User: What surface does this antibody Fv cover on its target, a Bacillus group-specific protein?

Target: MEHLEKVNRPQNLDEFIQQRCIVAIDKKIEAQLFYKACMKAFGLTKVSFIGTRTFYKNLKNMGLVLKKSNNNKIYIFGLTLK

Starting design: VH: QVQLVQSGAEVKKPGSSVKVSCKASGGTSSSYAISWVRQAPGQGLEWMGWIFPQPDIINYAQKFQGRVIITADESSNTAYMELNSLKSEDTAVYYCAKFTAIYSIVGGYTKDYFEFIWGQGTMVTVSS VL: DIVLTQTPLSLPVSLGDQASISCRSSQSISPSSPFIHLHWYLQKPGQSPKLLIYKISNRSSGVPDRFSGSGSGTDFTLKISRVEAEDLGVYFCSQFNIMKYMTFGAGTKLELK

Folding the sequences together gives this model.
């Protein structure tokens, strides 16, 4: 069904968050894990390569807070995967 | 259920500092953050800053950056707001508020929750 | 930061009237946004503010159904279908950006003619 094929896969970060995430003030997720999940959901069918630096900048511009933790990993605060 | 009790009214001189406490009691919220908002006499509401359950996440309104310090002591369920270099224009009622926000879509079913519960307010008067 | 402009600043009414309060945002706020939300508060005389409507149209617990919120884009409205004495006070719209900041409109005073 032509009309239904776009419903099954998010086409951008906003759709991914709406479809696959919980947004809550007490949630966090490792940024690398979130990046991998997002890239997997896009199927790498996006025409341009997106590195983690640009991806993290886009998250900050959306209003998310990214911080490095004691284990030297970056965490995103305010959301997690479903 | 949740009650926020703030410290009592204060009278301060210009150039001094004030530290207002906000103690949360009751309730069983799984998470909460504390926002600080002030209201000058006859005026509107002005956001000052907030602190999240992760104590290293604190945001200040630009107007108060450098003059306000927001802290929390989780062991006593108490948050504090300290305002330095007081001026007569800082005369206001200072409120704390507890808030919780959860936004998700579950199986095509939207599940949103928002709660914003205000303390009783603390009058701070700055007079020369 | 998102600036909120409320109109009118004062709204005189008779009990039983319908009332309508406007809030305009300097930036678009989508009803489906997970991060930026528009809320309404009521501050009755001598009291702390209380949450009335969250995320444009959801009534907070205990809020009568005569209160309704609507809007999209930059234009938002709070309506009261039949004003009662307990509804008098100052109404504030507020923008809430999860994890970053919040802002308030200047308020609309609902008062008796």
């Amino acid at each position: 069904m032509e009309h239904l094929e776009k419903v099954n896969r998010p086409q951008n970060l906003d759709e991914f968050i709406q479809q696959r995430c919980i947004v809550a003030i007490d949630k966090k997720i490792e940024a690398q894990l979130f990046y991998k999940a997002c890239m997997k959901a896009f199927g790498l069918t996006k025409v341009s390569f997106i590195g983690t630096r640009t991806f993290y900048k886009n998250l900050k511009n959306m209003g998310l807070v990214l911080k490095k933790s004691n284990n030297n990993k970056i965490y995103i605060f305010g959301l997690t995967l479903k | 259920q949740v009650q926020l009790v703030q410290s009592g009214a204060e009278v301060k001189k210009p150039g001094s500092s004030v530290k207002v406490s906000c103690k949360a009691s009751g309730g069983t919220s799984s998470s909460y953050a504390i926002s600080w908002v002030r209201q000058a006499p006859g005026q509107g509401l002005e956001w000052m800053g907030w602190i999240f359950p992760q104590p290293d996440i604190i945001n200040y309104a630009q107007k108060f950056q450098g003059r306000v310090i927001i802290t929390a002591d989780e062991s006593s369920n108490t948050a504090y707001m300290e305002l330095n270099s007081l001026k007569s224009e800082d005369t206001a009622v200072y409120y704390c508020a507890k808030f919780t926000a959860i936004y998700s879509i579950v199986g095509g079913y939207t599940k949103d929750y928002f709660e914003f519960i205000w303390g009783q307010g603390t009058m701070v008067t700055v007079s020369s | 930061d998102i600036v909120l402009t409320q109109t009118p600043l004062s709204l005189p009414v008779s009990l039983g009237d319908q009332a309508s309060i406007s809030c305009r945002s300097s930036q678009s706020i989508s009803p489906s946004s997970p991060f930026i939300h528009l809320h309404w508060y009521l501050q009755k005389p001598g009291q702390s503010p209380k949450l009335l409507i969250y995320k444009i149209s959801n009534r907070s617990s205990g809020v009568p159904d005569r209160f309704s919120g609507s809007g999209s884009g930059t234009d938002f409205t709070l309506k009261i279908s039949r004003v009662e004495a307990e509804d008098l006070g100052v109404y504030f719209c507020s923008q809430f950006n999860i994890m970053k900041y919040m802002t308030f409109g200047a308020g609309t005073k609902l008062e008796l003619k």

Model: It covers a largely hydrophobic strand and loop from target Ile22 to Asp26, along with nearby Ile17, Leu64 and Phe77. Numbering is sequential along each chain. The structures and binding effects, however plausible, are predictions rather than measurements.

User: Heavy Phe99, in CDR-H3, rests against target Ile25. How should the F99M mutant rank against the start?

Model: Far below it in predicted binding. No reliable pose emerges, perhaps because a flexible methionine cannot replace a flat ring against Ile25.

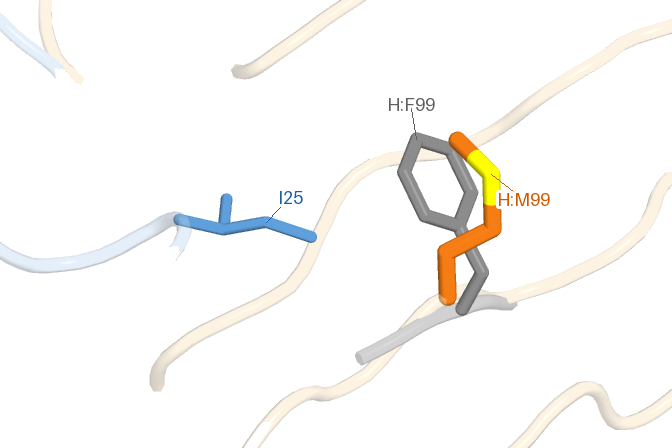
Heavy F99M beside target Ile25, with the old side chain gray, the new orange and the target blue. Each close-up shows one of several predicted models, with close polar atoms joined by dashes; the text goes by what most predictions agree on, which may be fewer bonds.

User: Light Ser32 hydrogen-bonds through its backbone to target Gln18, light Phe35 contacts Ile17, Val23, Met62 and Leu64, and light Ile98 lies along Val23 to Ile25. What is the outcome of S32T, F35V and I98Q?

Model: A large predicted reduction, with no dependable pose. Shrinking the ring and adding a polar glutamine probably strip hydrophobic packing, though the effects cannot be separated.

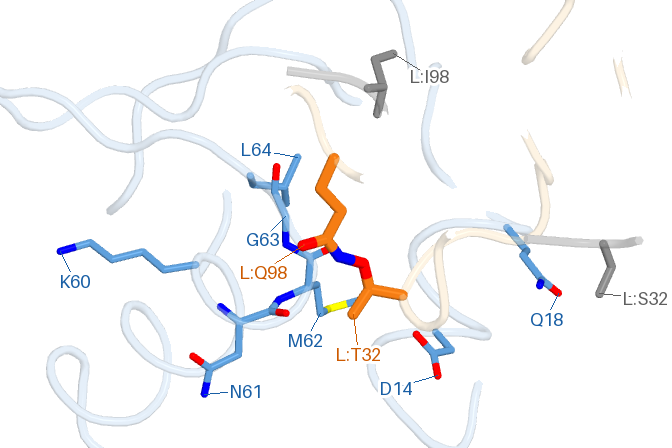
Light I98Q and S32T, overlaid on the earlier pose, near target Gln18, Met62 and Leu64.

User: Heavy Gln54, in CDR-H2, has no consistent contact. After Q54K, does the antibody bind more or less avidly?

Model: More avidly, the prediction suggests, making this the best design so far. Lys54 meets target Asp26, plausibly helped by their opposite charges. Heavy Pro55 gains contact with target Asp26 and Lys28, and heavy Ile57 with Lys67, although light Ser32 loses its hydrogen bond.

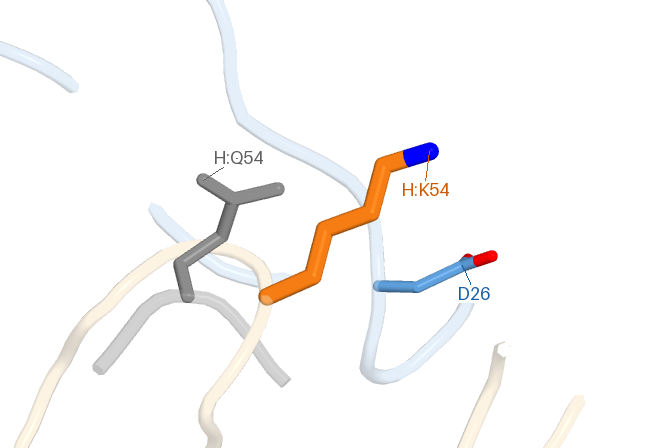
Heavy Q54K beside target Asp26, with the old binder overlaid on the new pose.

User: Heavy Pro55 sits against target Asp26, Lys28 and Phe77, while heavy Thr100 grazes Ile25. Where does P55Y with T100V rank?

Model: Below the best design so far, as modelled. Tyr55 keeps those neighbours and hydrogen-bonds to the backbone of target Asp26 and Lys27, while Val100 still grazes Ile25. The contacts do not explain the decline.

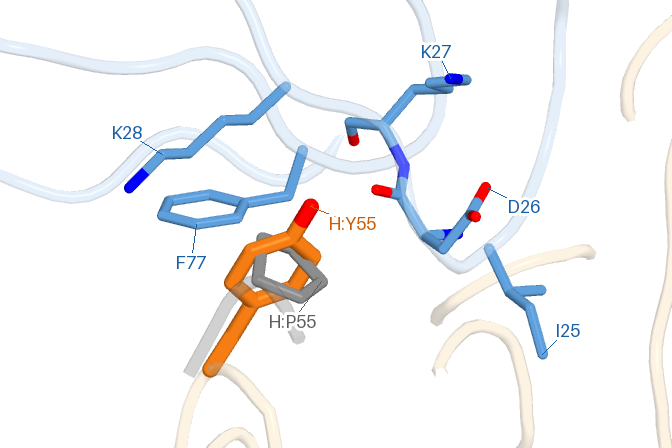
Heavy P55Y among target Asp26, Lys27, Lys28 and Phe77.

User: Heavy Tyr32 brushes target Ile25, heavy Lys54 meets Asp26, and the heavy Ile58 backbone bonds to Lys67. What comes of Y32M, K54R and I58Q?

Model: A steep fall in computed binding, without a trustworthy pose. Arginine keeps the charge, so its shape or the other substitutions may be responsible.

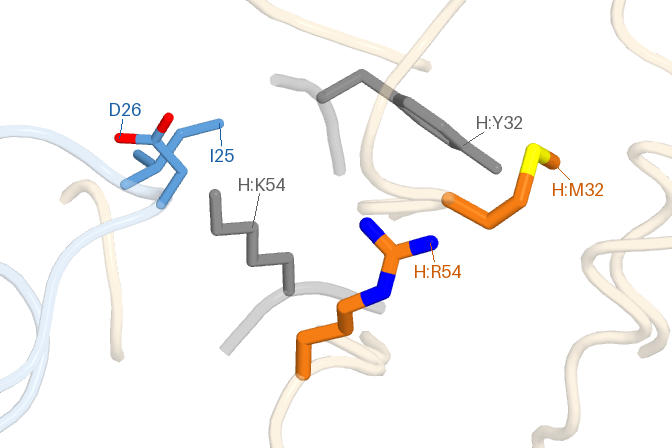
Heavy K54R and Y32M, placed on the earlier pose, near target Ile25 and Asp26.

User: Heavy Ile105 touches target Gln18, and its backbone bonds to Lys82. Does I105V bind more or less avidly?

Model: Apparently neither; predicted binding looks about the same, so isoleucine stays. Valine keeps both interactions, suggesting that the extra carbon adds little.

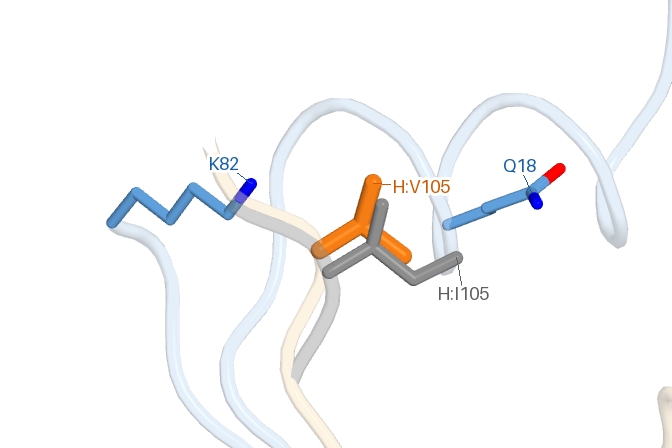
Heavy I105V with target Gln18 and Lys82.

User: Heavy Tyr103 lies against target Val23, and their backbones pair. How does Y103F rank when combined with heavy Y32L and I58F, at the positions beside target Ile25 and Lys67?

Model: Far below the best design so far, with no convincing pose predicted. Phenylalanine can in principle keep a backbone bond, so the cause may be the missing hydroxyl or either accompanying substitution.

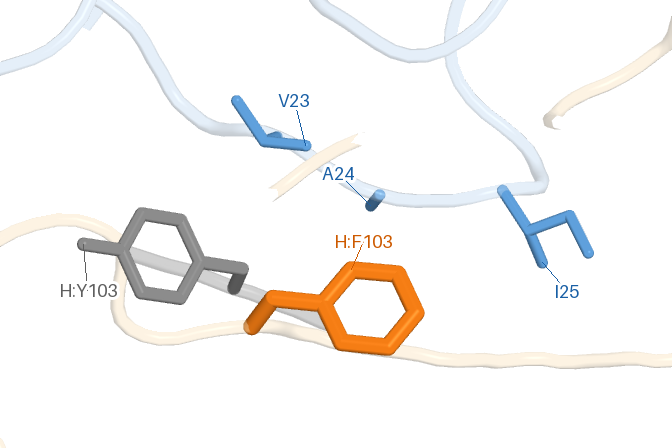
Heavy Y103F beside target Val23, Ala24 and Ile25.

User: Heavy Ala33 and Thr100 skim target Ile25, and heavy Ser104 skims Cys21 and Ile22. What is the outcome of A33L, T100A and S104F?

Model: A large reduction in expected binding, and the pose is uncertain. Leucine and phenylalanine may crowd sites suited to small residues, though no substitution is isolated.

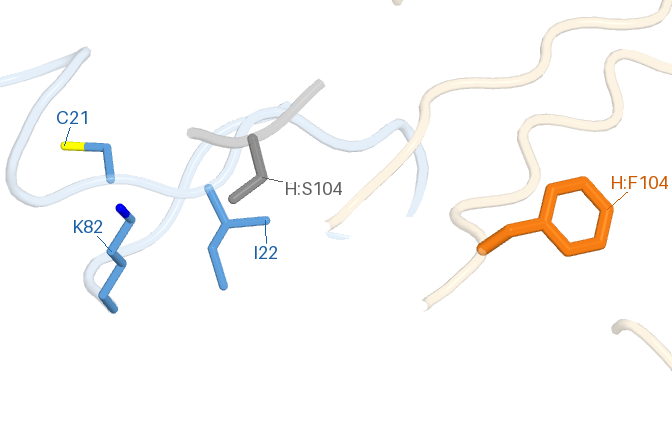
Heavy S104F, overlaid on the earlier pose, near target Cys21, Ile22 and Lys82.

User: Heavy Asp56 has no stable contact, heavy Ala101 pairs backbones with target Ile25, and light Ile98 touches Ala24 and Ile25. After heavy D56N, heavy A101Y and light I98Y, is binding tighter or weaker?

Model: Tighter, by prediction, and all three carry forward. The Asn56 backbone bonds to target Lys67, and Tyr101 trades the backbone pairing for packing against Val23. Light Tyr98 reaches target Val23, Leu64 and Gly78 and hydrogen-bonds to the backbone of Ala24 and Gly78. Heavy Pro55 and Ile57 lose some contacts. Tyrosine seems suited to this mix of hydrophobic surface and exposed backbone, but the credit belongs to the group.

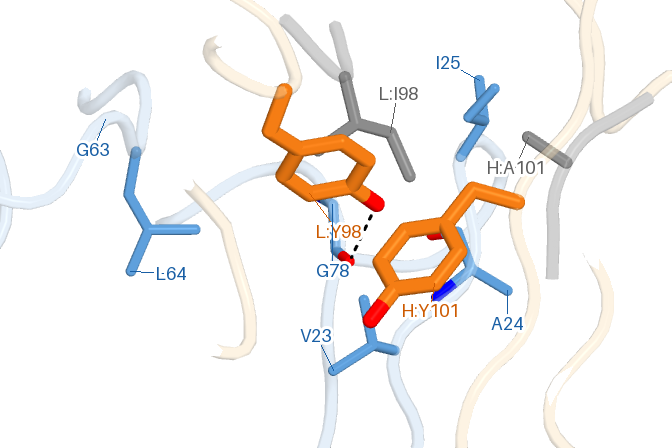
Light I98Y and heavy A101Y around target Val23, Ala24, Ile25, Leu64 and Gly78.

User: Heavy Phe52 presses on target Ile25. Where does F52W rank?

Model: Far below the best design so far in modelled binding. Tryptophan still reaches Ile25, but heavy Ser31 and Phe99 lose interactions with it, and light Lys100 loses a bond to the target Lys60 backbone. The larger ring probably displaces its neighbours.

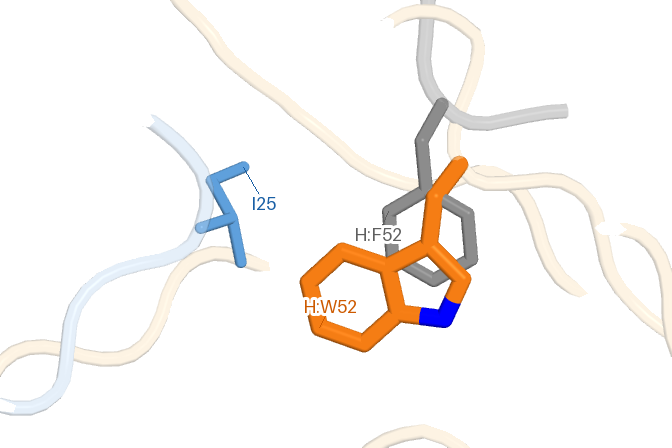
Heavy F52W against target Ile25.

User: What results from heavy A33P and F52H, where the alanine grazes target Ile25 and the phenylalanine leans on it?

Model: A large predicted reduction, leaving no reliable pose. Histidine may be too polar for Ile25, and proline may distort CDR-H1.

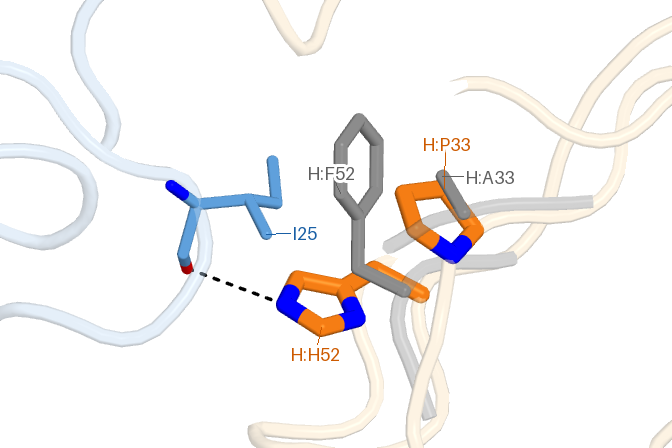
Heavy F52H and A33P near target Ile25.

User: Light Pro34 contacts target Ile17. With light P34D, plus heavy F52D at the Ile25 contact, does the antibody bind more or less avidly?

Model: Much less avidly, the prediction suggests, and no pose is credible. Both substitutions put a charge against hydrophobic side chains, where shedding water is probably costly.

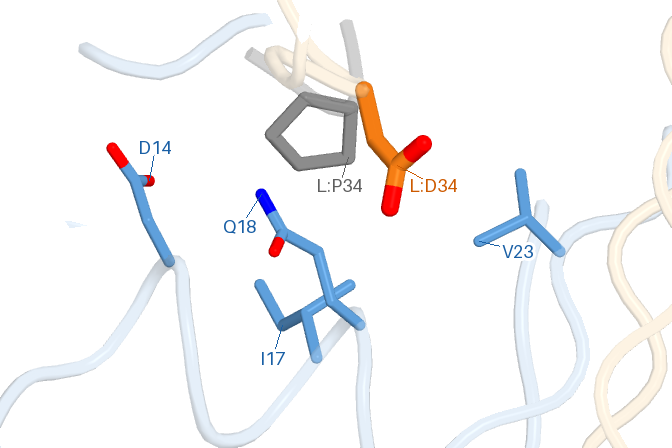
Light P34D, placed on the earlier pose, near target Asp14, Ile17, Gln18 and Val23.

User: Heavy Thr100 only just reaches target Ile25. How does T100I alone rank?

Model: Below the best design so far, as computed. Isoleucine makes the same marginal contact, and heavy Ser31 loses its bond to the Ile25 backbone. Threonine may support the loop's shape, which would also fit the mutants carrying valine or alanine here.

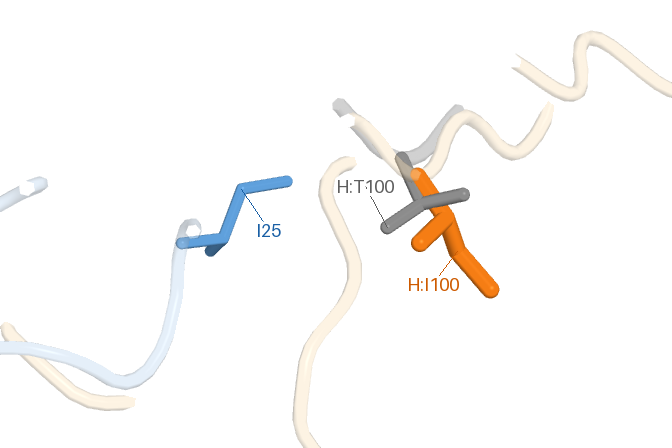
Heavy T100I beside target Ile25.

User: Heavy Pro55 now rests on target Phe77, and heavy Phe99 on Ile25. What is the outcome of P55N with F99N?

Model: A reduction in predicted binding. Asn55 keeps the Phe77 contact and bonds to the target Asp26 backbone, but Asn99 hardly reaches Ile25. Losing the ring is a plausible cause, as with F99M, though losing the proline may also matter.

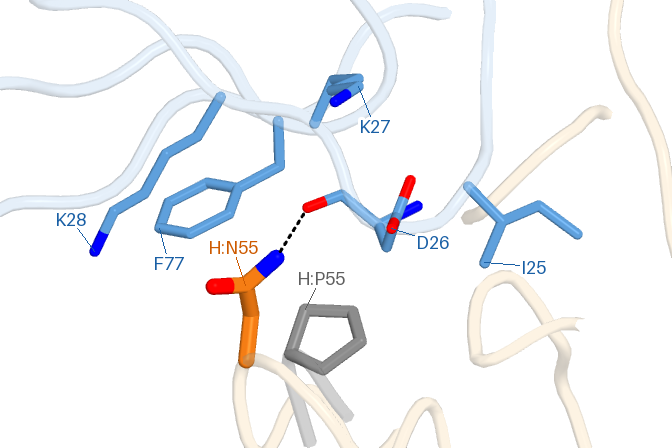
Heavy P55N near target Asp26, Lys28 and Phe77.

User: Heavy Ile57 touches target Val65 and Phe77. With I57L, plus heavy F99Y at the Ile25 contact, is binding tighter or weaker?

Model: Tighter, as modelled, and both are kept. Leu57 adds target Lys67 to its contacts, while Tyr99 keeps a ring on Ile25. Heavy Lys54 and Pro55 return to target Asp26, and the Pro55 backbone bonds to Lys28, though heavy Ser31 and Asn56 each lose a hydrogen bond. Leucine may reseat CDR-H2, but either substitution could drive the gain.

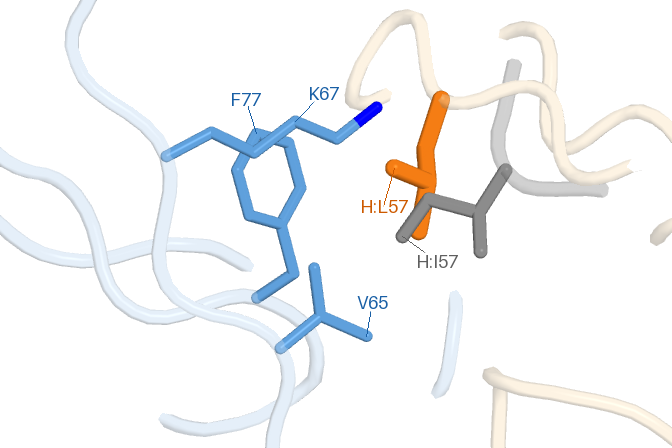
Heavy I57L among target Val65, Lys67 and Phe77.

User: Which design is best overall?

Model: The one carrying heavy Q54K, D56N, I57L, F99Y and A101Y with light I98Y. It is predicted to bind far better than the start, with moderate confidence in its interface.

Final design: VH: QVQLVQSGAEVKKPGSSVKVSCKASGGTSSSYAISWVRQAPGQGLEWMGWIFPKPNLINYAQKFQGRVIITADESSNTAYMELNSLKSEDTAVYYCAKYTYIYSIVGGYTKDYFEFIWGQGTMVTVSS VL: DIVLTQTPLSLPVSLGDQASISCRSSQSISPSSPFIHLHWYLQKPGQSPKLLIYKISNRSSGVPDRFSGSGSGTDFTLKISRVEAEDLGVYFCSQFNYMKYMTFGAGTKLELK

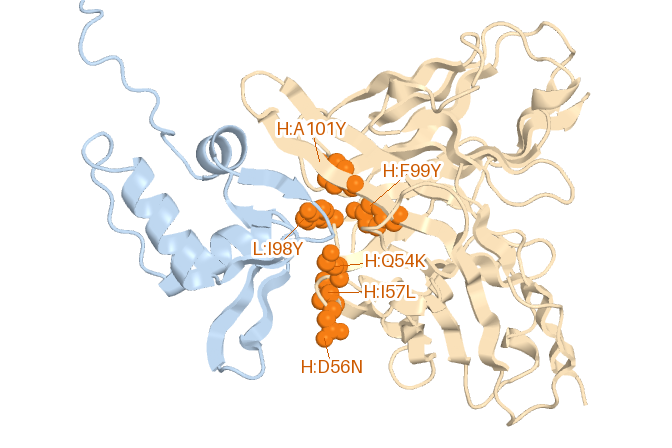
The final complex, with the target pale blue, the binder pale orange and the changed side chains as orange spheres.

User: What does this target want from a binder?

Model: The predictions favor aromatic rings around target Val23, Ile25 and Leu64: phenylalanine at heavy 52 and light 35, phenylalanine or tyrosine at heavy 99, and tyrosine at heavy 101 and light 98. The heavy 101 and 103 backbones pair with target Ile25 and Val23. In CDR-H2, they favor lysine at 54 beside target Asp26, proline at 55, and an aliphatic residue at 57 against target Val65 and Phe77. Several of these preferences rest on combined substitutions.

They disfavor enlarging heavy Phe52, removing the ring at heavy 99, replacing heavy Thr100 and, less certainly, putting charge on the hydrophobic patch or bulk at heavy 33 and 104. Extra hydrogen bonds alone do not ensure better predicted binding.